Side-chain substitutions in a minibinder against an Actinomycetota reductase

The target is a reductase from Actinomycetota.

Target sequence: MAGGADRVADRERAGRVDGPQGDAQMAKLEIIVGSVRPGRVGLPVAQWIEQEARTHGGFEEIELVDLAEVDLPMADEPEHPRLRRYVHQHTKDWSAKIDEADAFIFVMPEYNYGYNAALKNAIDYLHHEWSYKPVGLVSYGGVSAGTRAAQMIKQVVTTVKMFPVPEAVQIPFVANFLTAERTIAPNEVMTGAAKTMLDELVRMTGALRSLRTGQD

Starting binder sequence: MTLEELAEEVAREYPDDTIAVEFAKLIKDLAEEAKENSGNPELKRDLESQIARVMLQFRAFTKDDPELLEVLGKIVKILGEEGLDYAVEKFRAS

The two are predicted to dock like this:
Amino acid sequence: MAGGADRVADRERAGRVDGPQGDAQMAKLEIIVGSVRPGRVGLPVAQWIEQEARTHGGFEEIELVDLAEVDLPMADEPEHPRLRRYVHQHTKDWSAKIDEADAFIFVMPEYNYGYNAALKNAIDYLHHEWSYKPVGLVSYGGVSAGTRAAQMIKQVVTTVKMFPVPEAVQIPFVANFLTAERTIAPNEVMTGAAKTMLDELVRMTGALRSLRTGQD
Amino acid sequence: MTLEELAEEVAREYPDDTIAVEFAKLIKDLAEEAKENSGNPELKRDLESQIARVMLQFRAFTKDDPELLEVLGKIVKILGEEGLDYAVEKFRAS
């Protein structure tokens, strides 16, 4: 039974296999909750997208990473993150958390024509840990639907060699979708967009993963 | 007719429908930005994808109101006339 029960990543399974089972065994998705303020809608939005991702089945492992719980101070490393010479334990922990992921979803509010400060800080802490990983953008707001936040973050993430997939979720008037139980009740546009984003994230994860592993 | 003129018309004709007014304004702003970036095809295409996503939500919020669906139809026509065919294509494919 050579290799039958082994969960080790395999080049033949990366990114080219149709169907959830092939890709799900190979990849971890981290859904980052960007907002940290009390009363944020970002947590319900992230929990909704987490459920969409589990239903989709394209990723073997899915983890919701809440920046409010990670609780990074403002960037406090003395060396540039490209050197990976971290002195603080919270940075080393954050580095290890991001290293684990093969793909990301960023869930972000639009604050003042951009995305929020906590997410920017979290991105700025690291460098190589982001590289060659696709990211799906889930943004929300009132009238703007988080379109400006999504536009702004793309130049940031591409600088650290992330790949923001074109398929995205943008939620206008997000309060209209929030139930009394503080869950998101999506409309069909949201559900369809999430599926399309997840489809492309799975495809791109496979394509980019070979670049990170140095496959022979 | 331009998207700016249409957005102004929506604000005049539906002054109490803040959602319709704001959707029309947002689509106008994104379209202007897309046209300003015609020299950067990747960014223009990304902005057009955002326009399409916003239009899909606008359609969902209309709840089949025929007057608002007519506004959406005018938006589609103007986008095509202004060279934003990818936005129209993405909207229609959804």
């Amino acid at each position: 039974m050579a290799g039958g029960a082994d969960r080790v990543a395999d080049r033949e399974r990366a990114g080219r296999v149709d169907g959830p089972q092939g890709d799900a065994q190979m990849a971890k998705l981290e859904i980052i909750v960007g907002s940290v303020r009390p009363g944020r809608v970002g947590l319900p939005v992230a929990q909704w997208i987490e459920q969409e991702a589990r239903t989709h089945g394209g990723f073997e492992e899915i983890e919701l990473v809440d920046l409010a719980e990670v609780d990074l101070p403002m960037a406090d490393e003395p060396e540039h993150p490209r050197l990976r010479r971290y002195v603080h334990q919270h940075t080393k922990d954050w580095s290890a958390k991001i290293d684990e992921a093969d793909a990301f979803i960023f869930v972000m509010p639009e604050y003042n024509y951009g995305y929020n400060a906590a997410l920017k800080n979290a991105i700025d802490y690291l460098h190589h840990e982001w590289s060659y990983k696709p990211v799906g953008l889930v943004s929300y707001g009132g009238v703007s639907a988080g379109t400006r936040a999504a536009q702004m973050i793309k130049q940031v993430v591409t600088t650290v060699k992330m790949f923001p997939v074109p398929e995205a979720v943008q939620i206008p008037f997000v309060a209209n979708f929030l139930t009394a139980e503080r869950t998101i009740a999506p409309n069909e546009v949201m559900t369809g967009a999430a599926k399309t984003m997840l489809d492309e994230l799975v495809r791109m994860t496979g394509a980019l993963r070979s670049l990170r592993t140095g496959q022979d | 007719m331009t998207l700016e003129e249409l957005a102004e018309e929506v604000a005049r004709e539906y002054p109490d429908d803040t959602i319709a007014v704001e959707f029309a304004k947002l689509i106008k702003d994104l379209a202007e930005e897309a046209k300003e970036n015609s020299g950067n095809p990747e960014l223009k295409r990304d902005l057009e994808s955002q326009i399409a996503r916003v239009m899909l939500q606008f359609r969902a919020f209309t709840k089949d109101d025929p007057e608002l669906l007519e506004v959406l139809g005018k938006i589609v026509k103007i986008l095509g006339e202004e060279g934003l065919d990818y936005a129209v294509e993405k909207f229609r494919a959804s």

Every structure and binding outcome here is a prediction from a computed model, not a measurement.

Introduced into the binder, E33S and R53L give a predicted affinity that is about the same. Binder E33, on helix 2, gives up a hydrogen bond to target Q151. On helix 3, R53 hydrogen-bonds to the target's P166 backbone and Q170 and lies against A168, whereas leucine only rests on Q170. The salt bridge from binder D46 to target K154 also goes, while helix 2 gains contact with target V143 and F173. Either the polar links are worth little or the new packing offsets their loss. The starting design remains the parent.

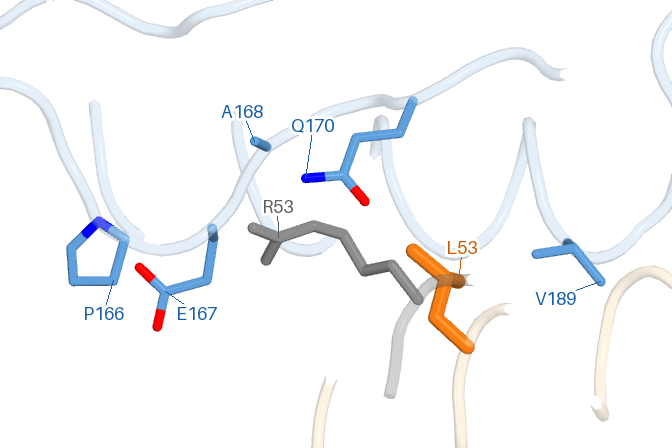
R53L near target P166, A168 and Q170, with the old side chain in gray, the new one in orange and target residues in blue. Only one of the repeated predictions is pictured each time, with dashes for its possible hydrogen bonds; the description keeps to bonds found in a majority of the models.

Consider L26Y with R53Y, a pair that greatly improves predicted binding. On helix 2, leucine 26 reaches only target S144, while tyrosine covers V143 as well. At binder position 53, tyrosine trades the arginine's contacts for a hydrogen bond to the backbone of target Q170 and packing against Q170 and V189. Binder E22, F23 and F61 also extend their contacts. The broad rings plausibly fit this surface better, though their contributions cannot be separated here. This variant becomes the parent.

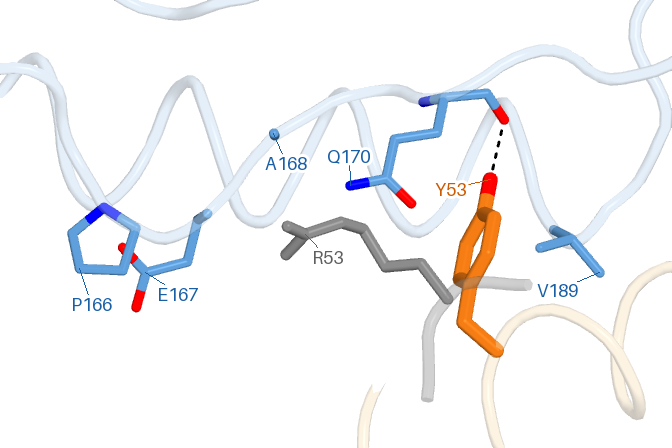
R53Y beside target P166, A168, Q170 and V189.

Binding-wise, the Y26M, Q50V variant is predicted to be severely impaired. In the parent, Y26 lies over target V143 and S144, and Q50 on helix 3 only grazes target T147. The variant cannot be placed reliably on the target, so its contacts are unknown. Exchanging a rigid ring for flexible methionine is a likely cost, but the valine may contribute.

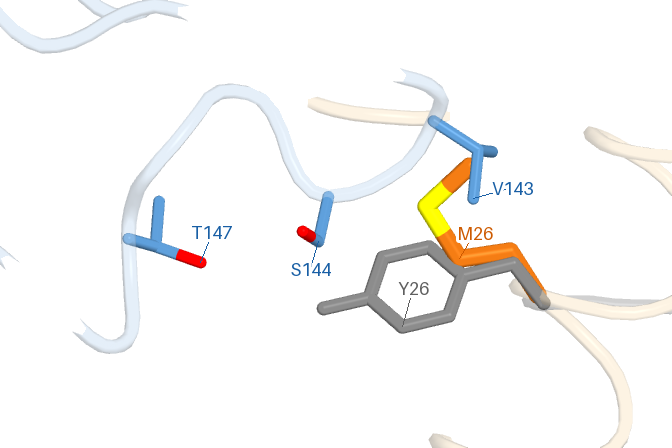
Y26M overlaid on the parent's pose, near target V143, S144 and T147.

Introduced together, I19V, E22R, Y26F and L56F give a much weaker predicted affinity. They shorten the binder side chain that meets target F173, reverse a charge beside target V143 and F173, remove the hydroxyl at binder position 26, and add bulk near target V189. No dependable binding mode emerges, and the loss cannot be assigned to any one substitution.

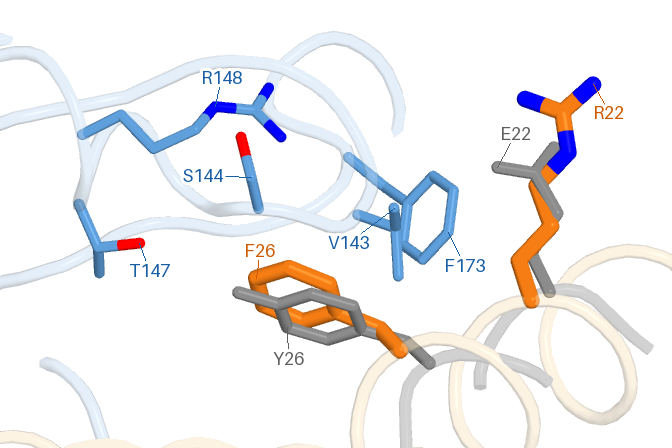
Y26F and E22R with target V143, S144, R148 and F173.

Consider K25Y, Y26E, D64K and K74E, which sharply worsen modelled binding. Binder positions 25, 64 and 74 make no lasting contact with the target before or after. Glutamate at 26 still meets target V143 but loses S144. A carboxylate is costly to strip of water and is probably a poor partner for a valine, although the other substitutions could act indirectly.

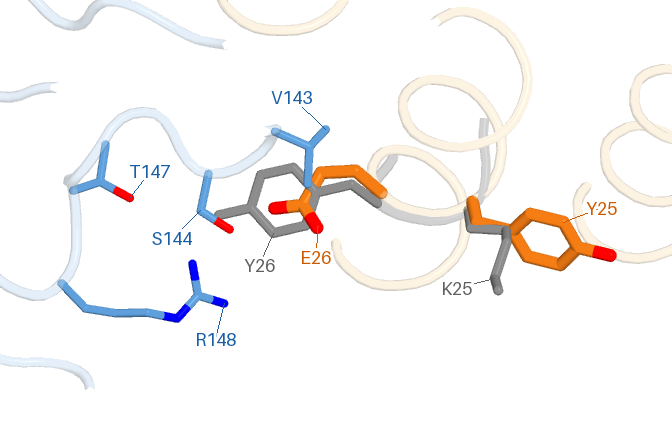
Y26E and K25Y with target V143, S144, T147 and R148.

In predicted binding, the E22F, F23M, Y26N, L56V variant is greatly impaired. The parent's E22, F23 and Y26 form a stripe along helix 2 that covers target V143, S144, P172 and F173. The variant has no trustworthy pose. A new ring at binder position 22 does not rescue a design that has lost the rings at 23 and 26, which suggests that their placement matters.

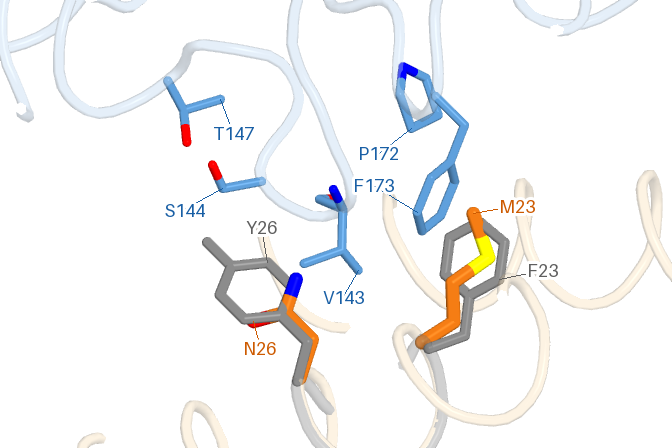
Y26N and F23M overlaid on the parent's pose, near target V143, S144, P172 and F173.

Introduced into the parent, E22K, F23M, Y26Q and F61P leave the computed affinity badly compromised. The same stripe is altered, and helix 3 loses the phenylalanine that meets target F173, N176 and F177. Proline also lacks the backbone NH used in helical hydrogen bonding and may distort the end of that helix. The modelled complex is too uncertain to distinguish these effects.

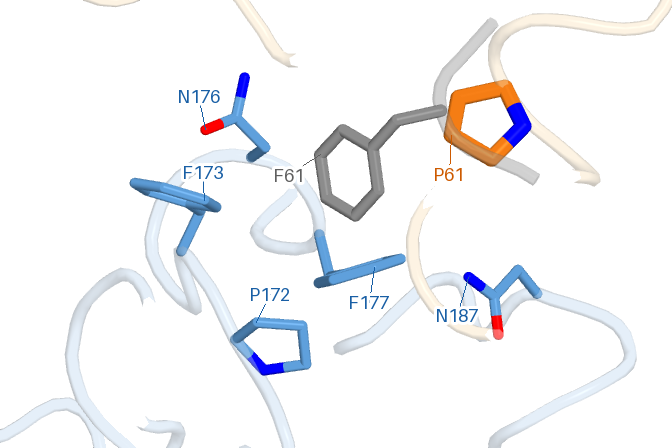
F61P overlaid on the parent's pose, near target F173, N176 and F177.

Consider F23Q, Q50S, Q57I and A60N, which are expected to weaken binding greatly. Binder F23 normally sits against target V143, P172 and F173, a nonpolar group that glutamine should suit poorly. Binder Q57 contacts target P172 and V189 and hydrogen-bonds to N187, while the binder's Q50 and A60 are peripheral. Isoleucine, branched near the backbone, may lack the reach needed at 57, but without a reliable pose these remain conjectures.

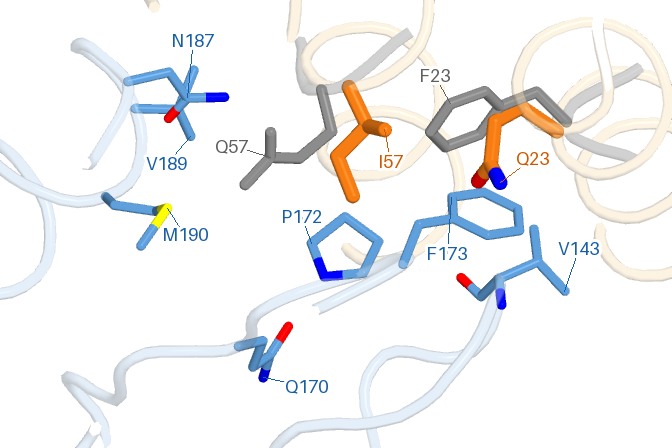
Q57I and F23Q overlaid on the parent's pose, near target V143, P172, F173, N187 and V189.

Binding-wise, the I19Y, Y53Q variant is computed to be far poorer. In the parent, I19 leans on target F173, and Y53 spans target Q170 and V189. Tyrosine may be too large for the first site, and glutamine offers no ring for the second. The variant finds no convincing position on the target, so neither idea can be checked.

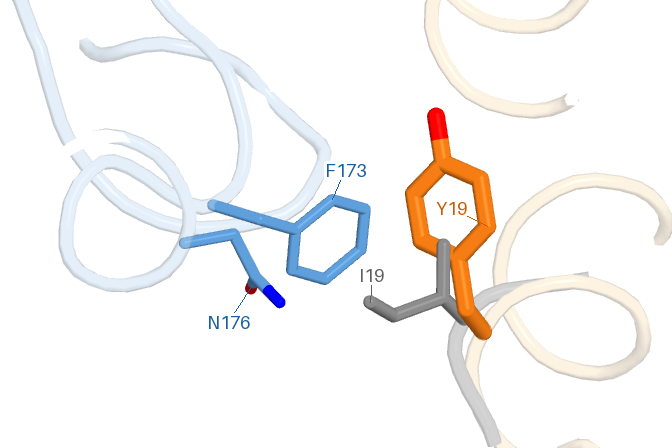
I19Y overlaid on the parent's pose, near target F173 and N176.

Introduced as a pair, Y26F and F61W give a predicted affinity that is much reduced. Phenylalanine at 26 keeps the contacts with target V143 and S144. Tryptophan at 61, however, loses hold of target F173, N176 and F177, and binder F23 slips from target V143. The contacts point toward a poor fit for the larger ring at 61, without excluding a role for the missing hydroxyl at 26.

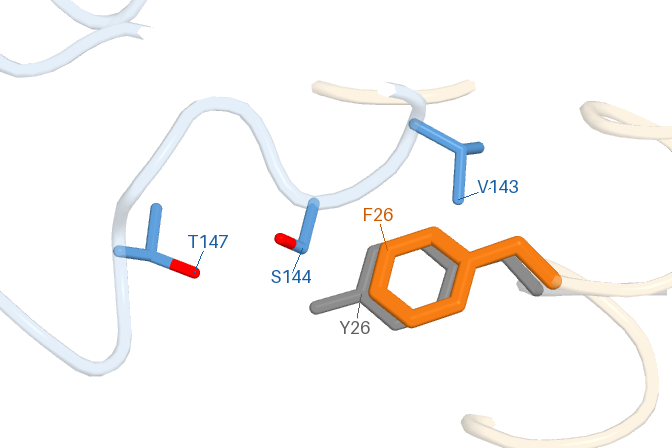
Y26F with target V143, S144 and T147.

Consider Y53L with F61Y, which lowers predicted binding by a wide margin. Leucine at 53 only brushes target Q170, losing the backbone hydrogen bond and the contact with V189. Tyrosine at 61 disengages from the target loop bearing F173, N176 and F177, perhaps because the site does not accommodate its hydroxyl. Binder Q57 picks up a hydrogen bond to the target Q170 backbone, but this evidently does not compensate.

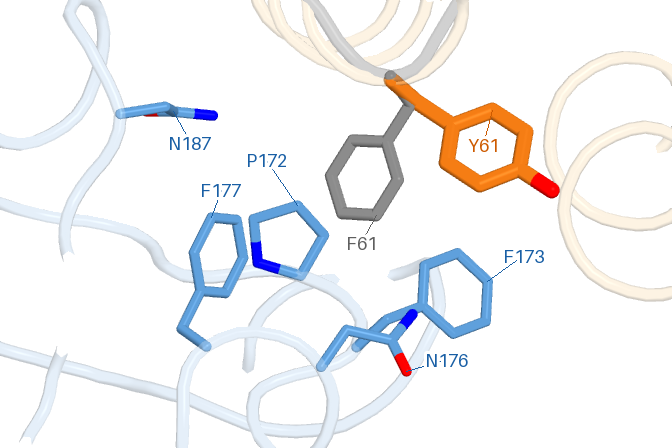
F61Y with target P172, F173, N176 and F177.

In modelled binding, the Y26L, L56A variant is heavily impaired. Leucine, like tyrosine, touches target V143 and S144, and alanine at 56 settles against target V189. Binder D46 gains polar links to target Q151 and K154, and binder Q50 meets target T147. Meanwhile, binder F23 loses target V143 and binder F61 loses target N176. The binder may sit differently without the ring at 26, with the added polar contacts a poor exchange for aromatic packing.

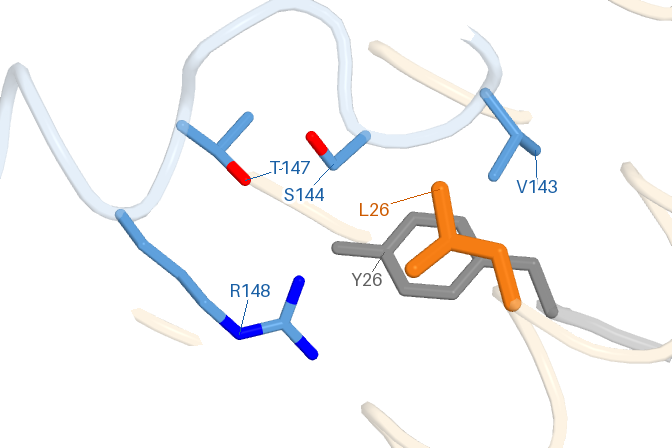
Y26L with target V143, S144, T147 and R148.

Introduced into the binder, Y26N and L56Y give a far lower expected affinity. A short amide replaces the ring over target V143 and S144, and a bulky ring replaces a leucine that scarcely reaches target V189. Lost coverage and crowding are both possible causes, since the variant's placement is too doubtful to show its contacts.

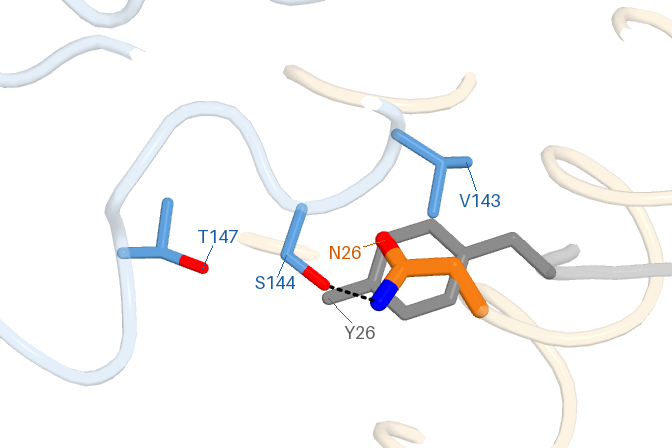
Y26N with target V143, S144 and T147.

Consider D46E, L56A, Q57M and A93S, which together improve predicted binding. Binder positions 46 and 93 stay clear of the target, and 56 remains at the edge of target V189. Methionine at 57 keeps the glutamine's contacts with target P172 and V189 but drops its hydrogen bond to N187. An unbranched, nonpolar chain plausibly suits the space between proline and valine better than an amide does, though no variant tests it alone. All four substitutions pass into the new parent. Because L56A is tolerated here, Y26L looks the likelier cause of the loss when those two are paired.

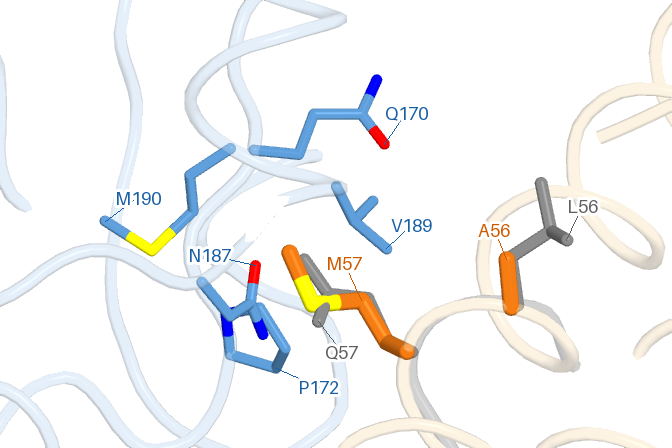
Q57M and L56A with target P172, N187 and V189.

Binding-wise, the E42V, V54N variant is predicted to be essentially unchanged. Both positions lie on binder helix 3, and neither engages the target in the parent. Valine at 42 stays out of contact, and asparagine at 54 makes only a glancing approach to target V143, apparently too little to matter. The parent is retained.

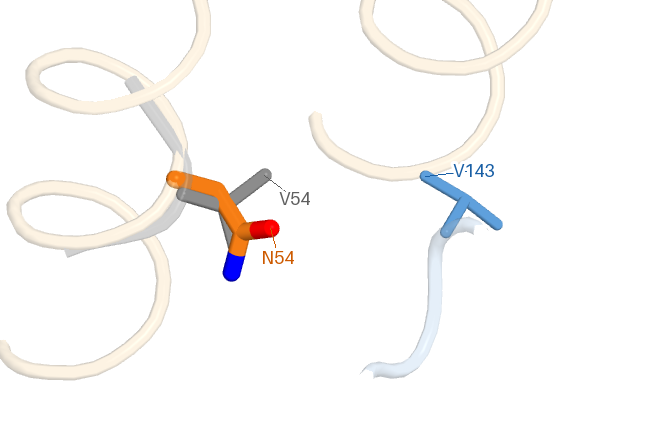
V54N with target V143.

Introduced together, F23L and F61W give a predicted affinity that is compromised. Leucine at 23 keeps target F173 but no longer reaches V143 or P172. Tryptophan at 61 keeps target N176 but loses F173 and F177. A new contact between binder I19 and target N176 does not make up the difference. Both sites seem to favor the shape of phenylalanine over hydrophobicity alone.

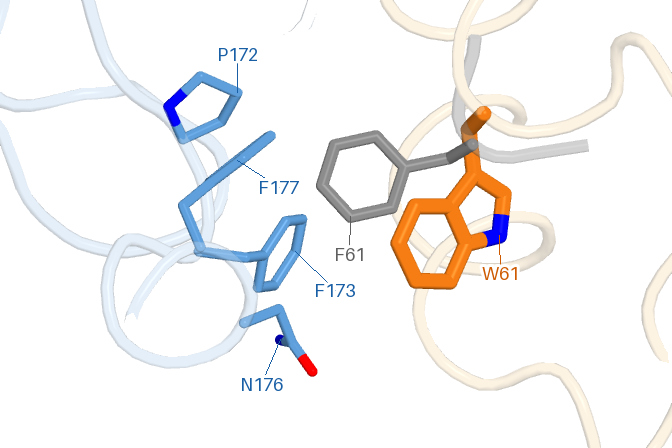
F61W with target P172, F173, N176 and F177.

Consider Q50F, A56E, A60S and F61L, which greatly worsen computed binding. In the current parent, Q50 hydrogen-bonds to target Q170, something a phenyl group cannot do in its place. The other substitutions put a charge near target V189, add a hydroxyl near N187, and remove the ring that faces F173, N176 and F177. Any of these could contribute, and no credible bound arrangement is available to tell them apart.

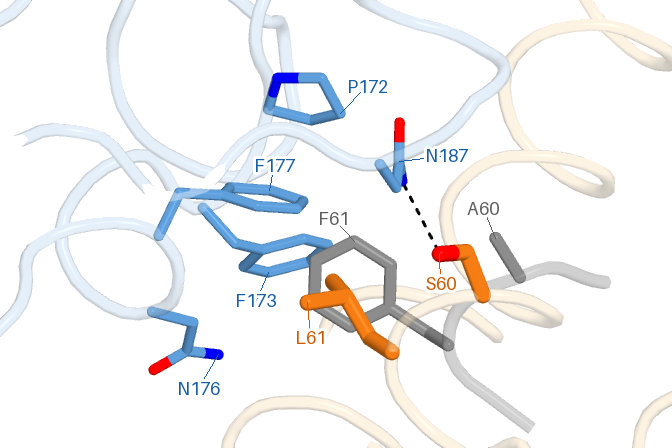
F61L and A60S with target F173, N176, F177 and N187.

In predicted binding, the D17N, T62F variant is improved. Binder position 17 lies in a loop and 62 on helix 3, and neither holds a persistent contact with the target before or after. The only gain is that binder A60 now rests firmly against target N187. The contacts do not really explain the result, although an indirect effect on how the helices sit is possible. Both substitutions are kept.

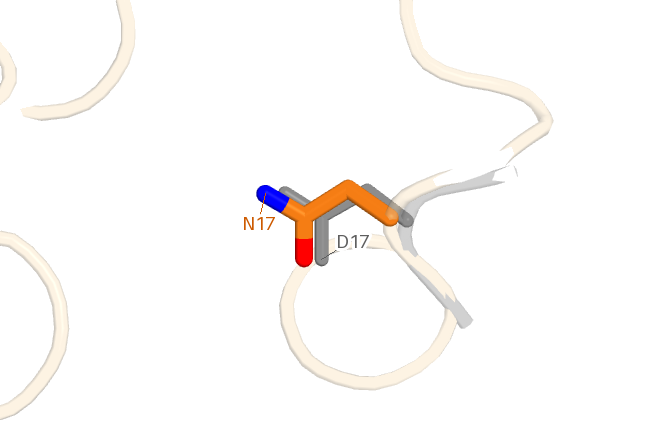
D17N, with no target residue close enough to be drawn.

This last variant is the best design overall and is predicted to bind far better than the starting one. It carries D17N, L26Y, D46E, R53Y, L56A, Q57M, T62F and A93S.

Final binder sequence: MTLEELAEEVAREYPDNTIAVEFAKYIKDLAEEAKENSGNPELKRELESQIAYVMAMFRAFFKDDPELLEVLGKIVKILGEEGLDYAVEKFRSS

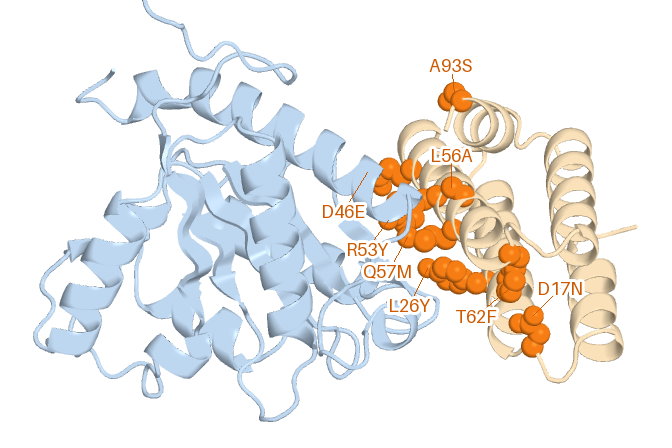
The final complex, with the target in pale blue, the binder in pale orange and side chains that differ from the start as orange spheres.

The predictions favor a binder that covers the target's V143, P172, F173, F177 and V189 with closely fitted, largely nonpolar side chains. On binder helix 2, this means phenylalanine at 23, bridging target V143, P172 and F173, and tyrosine at 26 over target V143 and S144, with binder I19 and E22 flanking target F173. On helix 3, it means tyrosine at 53, which combines packing with a hydrogen bond to the target Q170 backbone, methionine at 57 between target P172 and V189, and phenylalanine at 61 against target F173, N176 and F177. Binder Q50 adds a hydrogen bond to target Q170, and alanine suffices at binder positions 56 and 60.

The predictions disfavor every variant that replaces binder F23, Y26, Y53 or F61, including those with seemingly conservative aromatic exchanges at 26 and 61. They also give no reason to pursue a salt bridge to target K154 at the expense of this packing. Because the substitutions always come in groups, these preferences are inferred from the pattern across variants. That pattern favors keeping the aromatic residues in place and making further changes around them.